The starting design is a 64-residue minibinder that lays its first helix and N-terminal loop against the strands of its target, a DUF4440 domain-containing protein from Flavobacteriaceae.

Target: MTIGISNLTFGQKTQKLPNNELREIIGLALNLPELQQYFHIDSHPERLPIKIKEFGEINSTNLSGIEKFGTEILILKNEEISRKEIPDYLNIADWTLVDNLLRLQLNYQIEGITVNYMFERTDSKWKIKSAELWEE

Starting binder: FPHNRPYDKDDLIFATVEFEQAVEEFVAAQGGSEEARRAARRKLERKSQELADVIADLIEQAQQ

A model of the two together, with the target as the first chain:
Amino acid sequence: MTIGISNLTFGQKTQKLPNNELREIIGLALNLPELQQYFHIDSHPERLPIKIKEFGEINSTNLSGIEKFGTEILILKNEEISRKEIPDYLNIADWTLVDNLLRLQLNYQIEGITVNYMFERTDSKWKIKSAELWEE
Amino acid sequence: FPHNRPYDKDDLIFATVEFEQAVEEFVAAQGGSEEARRAARRKLERKSQELADVIADLIEQAQQ
């Protein structure tokens, strides 16, 4: 079923997550304990606000209200990142929803790290089921 | 990718779904810009390698 090109929508590719769940997932991802040491906000205050490259419904028109380190994060268009040569953004490299499981990959290129998450939803509440962080 | 633990059946499911999605995106990109085509091609290559890695690891685990 999931292998047919005309039916590549695996049950939930057409399913949209509501904004509160998007905020929850991004918040959980940004607050991963293993990730905190890489923000380096004390030595690099210019990295505030934390910046994420837009990704699907995660864009500045659709989504707001996520805070980190006391400021609202910025969700930036690819054009702005390229034009201004912004180096300190988080990139969503993978986002795959299968039933109540969500696989997310984040890259923080300025620090050379990648984080792979598996999130699990129970009763419309998400939690991190597993996460692995790699330095490159 | 990257991965710090032995792969499992969920990893295979996701790698398969993500590879299928990358194929679809590459097909769709053929009518687009050179930049879009190159990006879709790179993603297809990564997902193909990730799927192969998961399959190989699961086969090796099964032979333990």

On helix 1, binder F14 rests in a largely nonpolar target patch formed by T96, V98, L101, R103 and M118. Salt bridges flank it, from binder D10 to target K129 and binder E18 to target R103. The loop runs along target E132 and W134, while K47 on helix 2 pairs with target D94.

All structures and binding effects here are computed rather than measured. Each mutant is compared with the parent sequence, the best design so far.

## E18W

E18W gives a far worse predicted binder. Tryptophan keeps the hydrogen bond to target T96 and still touches R103, but cannot form glutamate's salt bridge. The pose shifts, and binder K47 leaves target D94. Lost charge and added bulk may both contribute.

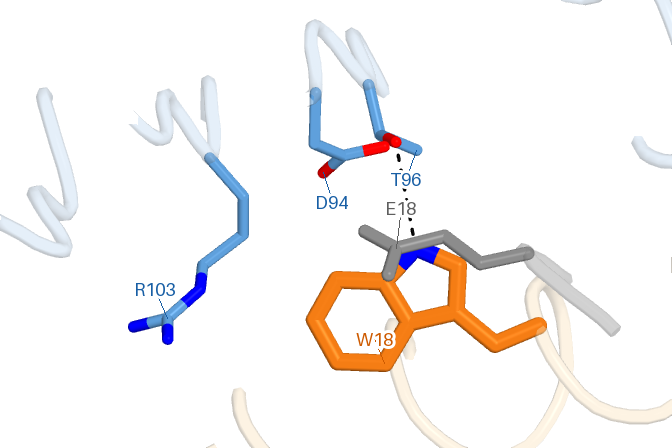
E18W beside target D94, T96 and R103, with the old side chain gray, the new one orange and target residues blue. Each close-up shows one of several predicted models, with close polar atoms joined by dashes; some don't hold up in repeat predictions, and the text doesn't count them.

## E18D and E20A

The binder bearing E18D and E20A is predicted to engage the target about as tightly as the parent sequence, which stays in place. The shorter aspartate loses target T96 but retains the R103 salt bridge, and alanine gives up E20's contact with target L8. Charge seems more important than length at position 18.

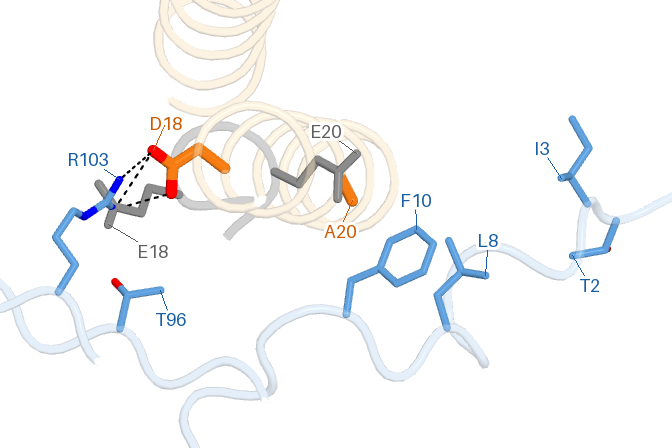
E18D and E20A with target L8, F10, T96 and R103.

## E18Q

The E18Q mutant, set against the parent sequence, is a far weaker binder in the model. No reliable pose emerges, so its contacts are unknown. Glutamine is nearly glutamate's shape but neutral, which points to the charge pairing with target R103 as the important feature.

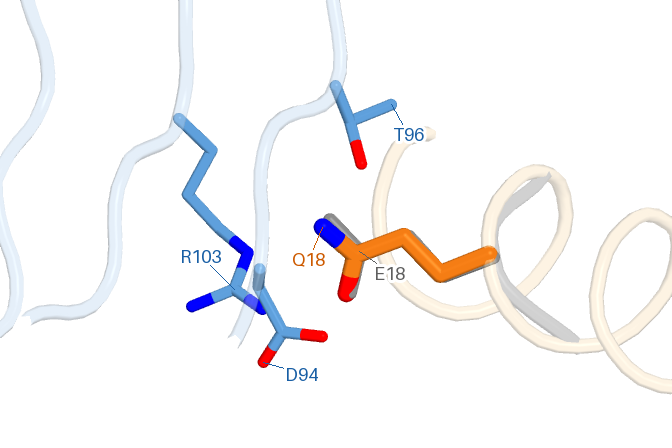
E18Q laid onto the parent's pose, near target D94, T96 and R103.

## N4E and R5N

Together, N4E and R5N make a worse predicted binder. Both original loop residues form backbone hydrogen bonds with target E132, and R5 adds a salt bridge. These disappear, and the new E4 puts its negative charge beside E132. Either swap could be responsible.

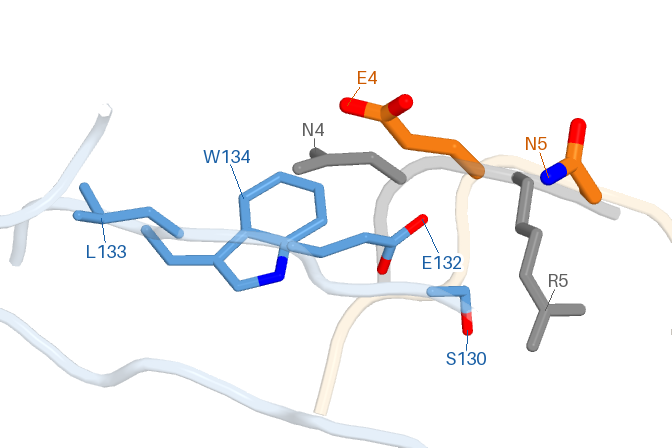
N4E and R5N alongside target S130, E132, L133 and W134.

## F14L

With F14L, the binder is expected to hold the target more tightly than the parent sequence does. Leucine keeps target L101, R103 and M118 while releasing T96 and V98. As the pose shifts, binder R5 gains a hydrogen bond to target S130, and binder D8 a salt bridge to target K129. The smaller side chain may let the loop settle more favorably. This mutant becomes the parent sequence.

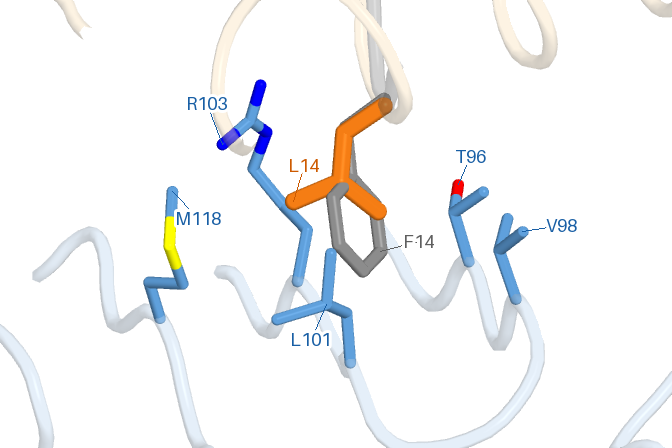
F14L among target T96, V98, L101, R103 and M118, with the old binder laid onto the new pose.

## D10N and K47D

The mutant with D10N and K47D is computed to be a far weaker binder than its parent, and it cannot be placed with confidence. Asparagine removes the charge that pairs with target K129, while aspartate at 47 turns the partner of target D94 into another acid. Their effects cannot be separated.

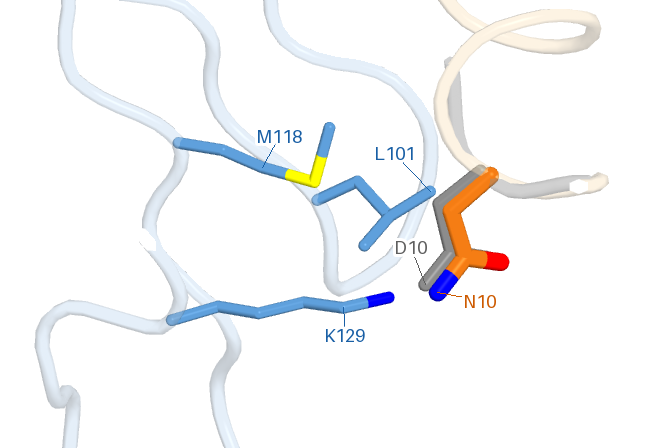
D10N laid onto the parent's pose, near target L101, M118 and K129.

## A29S

A29S brings essentially no change in predicted binding. Neither side chain at this helix 1 position makes lasting contact with the target, and the swap is not kept.

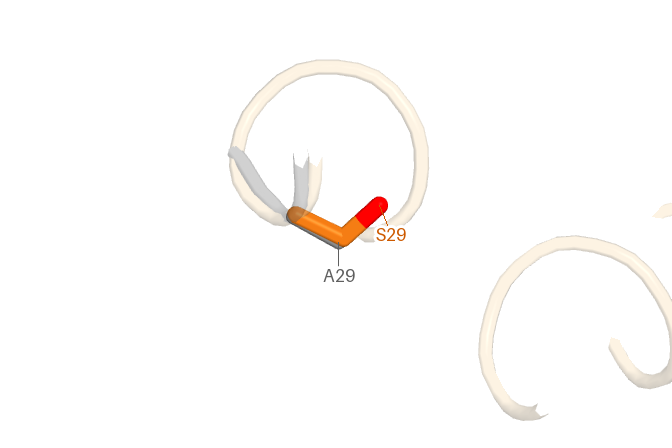
A29S, with the old binder laid onto the new pose and no target residue close enough to draw.

## D10E and I13S

The binder bearing D10E and I13S is predicted to engage the target far less tightly than the parent sequence. Glutamate preserves the bridge to target K129 but loses M118. Binder I13 sits against target V98 and L101, whereas serine only grazes V98, and binder L14 also loses L101. Thinner hydrophobic packing is a plausible cause, though neither swap is tested alone.

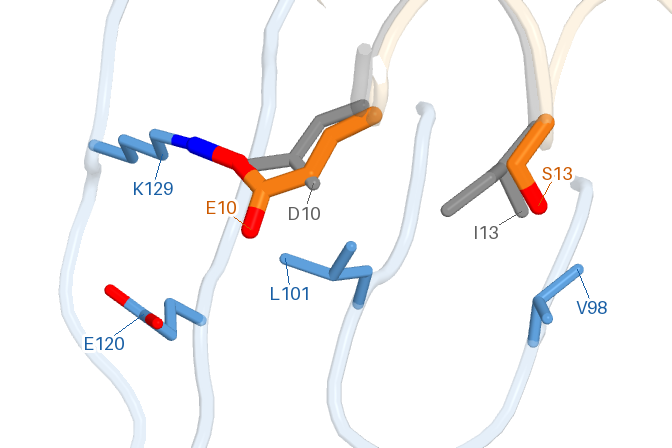
D10E and I13S near target V98, L101, E120 and K129, with the old binder laid onto the new pose.

## L14M and V17I

Set against the parent sequence, the mutant with L14M and V17I is a roughly equivalent binder in the model. Methionine reaches additional target residues T96, V98 and L102, and isoleucine adds target Q12. However, binder I13 loses its packing, perhaps cancelling these gains. Neither swap is kept.

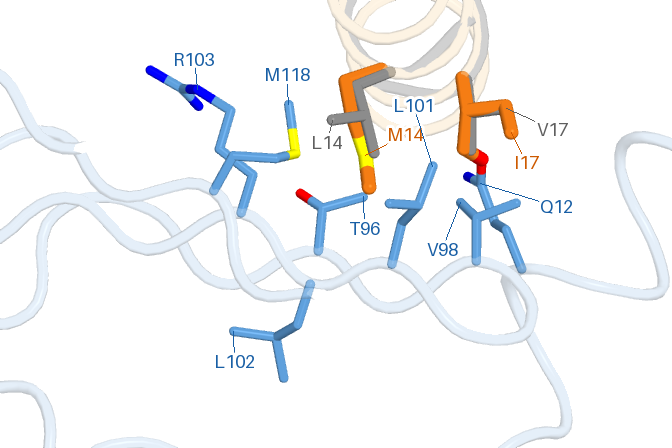
L14M and V17I near target Q12, T96, V98, L101, R103 and M118, with the old binder laid onto the new pose.

## G31E

G31E leaves predicted binding about the same. The pose shifts, but position 31 has no stable target partner before or after, and glycine stays.

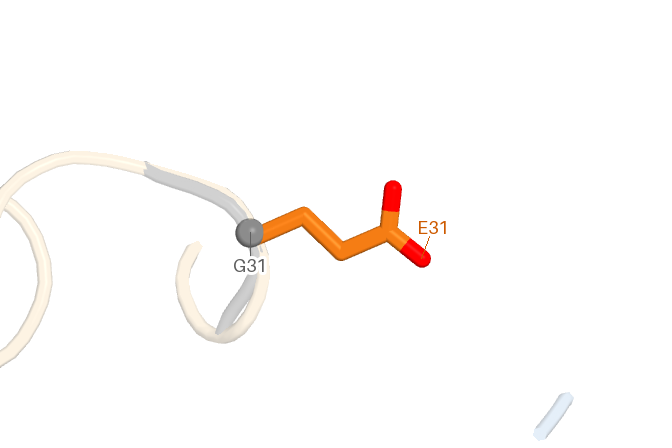
G31E, with the old binder laid onto the new pose and no target residue close enough to draw.

## D10F

With D10F, the binder is expected to hold the target far less tightly than its parent, and its pose is uncertain. Although D10 touches the nonpolar target residues L101 and M118, it also pairs with K129. Phenylalanine cannot supply that charge and may be too large for the site.

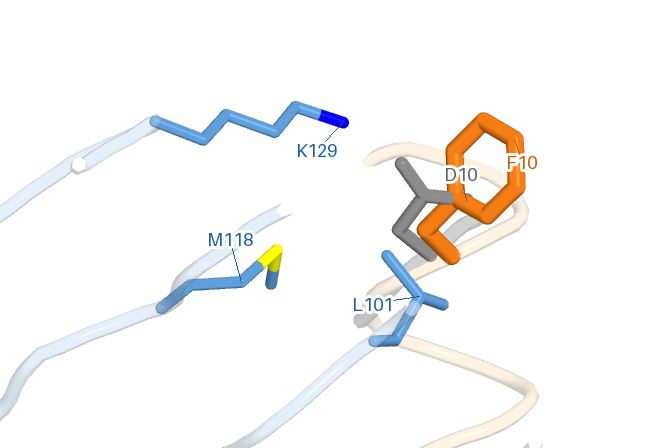
D10F laid onto the parent's pose, near target L101, M118 and K129.

## D8W and L14I

The mutant with D8W and L14I is a weaker predicted binder than the parent sequence. Tryptophan forfeits the loop's salt bridge to target K129, while isoleucine trades target L101 for T96. The binder's first residues also lose packing on target W134 and a hydrogen bond to E132. A loosened loop could explain the result, but this pair isolates neither swap.

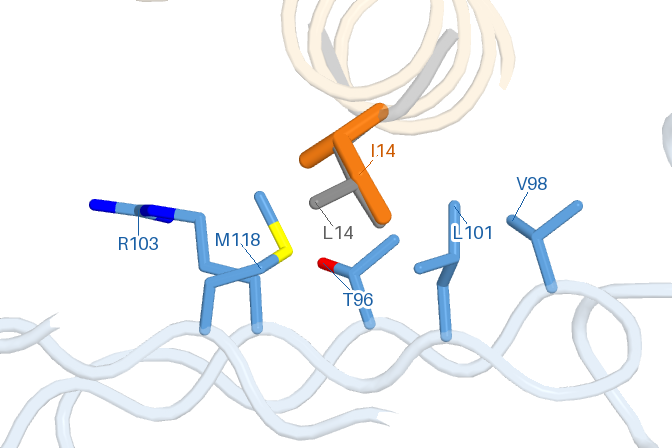
L14I among target T96, V98, L101, R103 and M118, with the old binder laid onto the new pose.

## R5D

R5D yields a worse binder in the model. Arginine lies against target S130 and hydrogen-bonds to it. Aspartate loses both interactions and sits near target E132, which probably repels it.

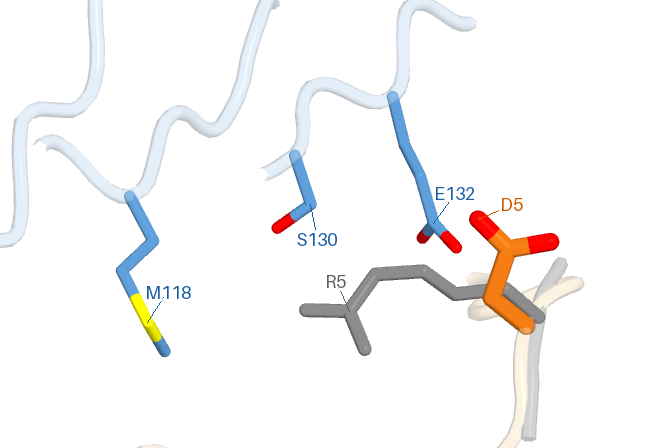
R5D near target M118, S130 and E132.

## E25Y and K47E

The binder bearing E25Y and K47E is predicted to engage the target far less tightly than the parent sequence. Position 25 has no lasting contact either way, whereas K47E removes the salt bridge to target D94. Binder H3 also loses its hydrogen bond to target E132. Charge reversal is the likelier cause, although the lost bridge alone seems insufficient, since the mutant with E18D and E20A tolerates its loss.

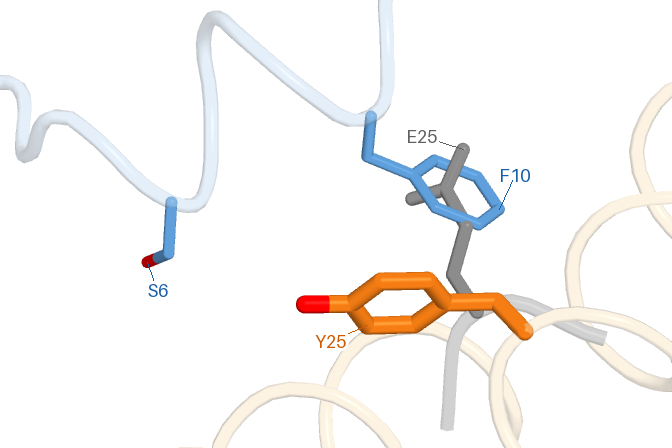
E25Y with target S6 and F10.

## P2M

The P2M mutant is computed to bind about as well as its parent. Proline and methionine both lean on target W134, suggesting that either nonpolar side chain serves. Proline stays.

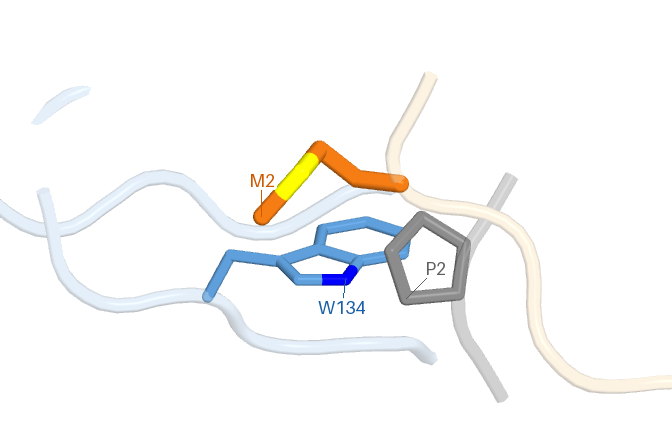
P2M beside target W134.

## A28M

A28M makes no appreciable difference to predicted binding. Alanine only brushes target L8, and the longer methionine finds no stable partner. The parent sequence is unchanged.

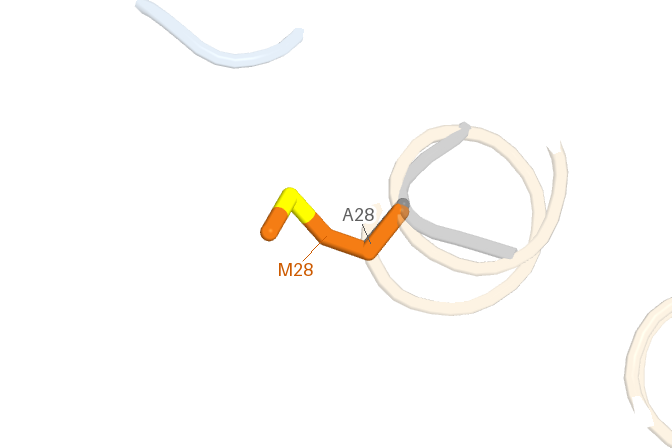
A28M, with the old binder laid onto the new pose and no target residue close enough to draw.

## F1H and L14I

With F1H and L14I, the binder is expected to hold the target more tightly than the parent sequence does. Histidine gives up F1's contacts with target N116 and W134. Isoleucine releases target L101, gains T96 and V98, and keeps R103 and M118. In the shifted pose, binder E18 packs against target R103 and escapes the like charge of D94. This reseating may explain the gain, but L14I also occurs in the weaker predicted mutant with D8W and cannot take sole credit. Both swaps are kept.

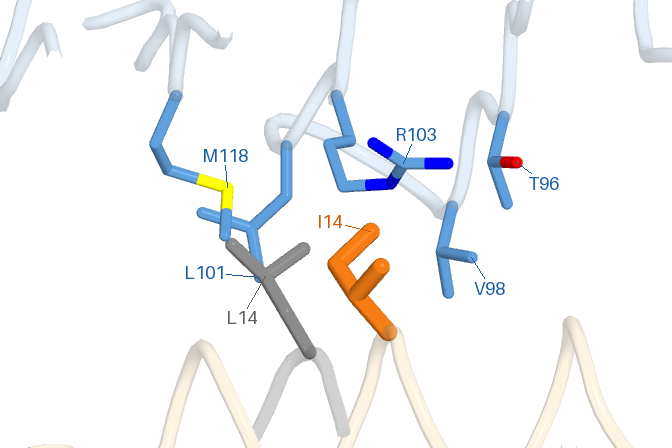
L14I among target T96, V98, L101, R103 and M118.

## What the target wants

The best design overall carries F1H and F14I relative to the start. It is predicted to bind far better, with a confidently modelled interface.

Final binder: HPHNRPYDKDDLIIATVEFEQAVEEFVAAQGGSEEARRAARRKLERKSQELADVIADLIEQAQQ

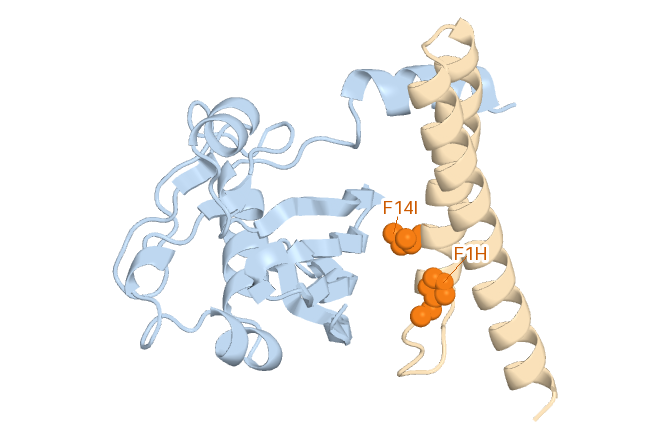
The final complex, with the target pale blue, the binder pale orange and side chains that differ from the start as orange spheres.

The predictions favor a hydrophobic face at binder positions 13, 14 and 17, covering the target patch around V98, L101 and M118. At 14, leucine outperforms phenylalanine, and methionine and isoleucine also serve in the combinations described above. Around this face, they favor acids: glutamate or aspartate at 18 for target R103, and aspartates at 8 and 10 for target K129. Arginine at 5 suits the target's S130 and E132 region.

The predictions argue against neutral or bulky replacements at 10 and 18, and against an acid at 5. Paired swaps also caution against an acid at 4 or 47, serine at 13 and tryptophan at 8. The swaps tried at 2, 28, 29 and 31 matter little, so the priority is the hydrophobic face and the charge pairs around it.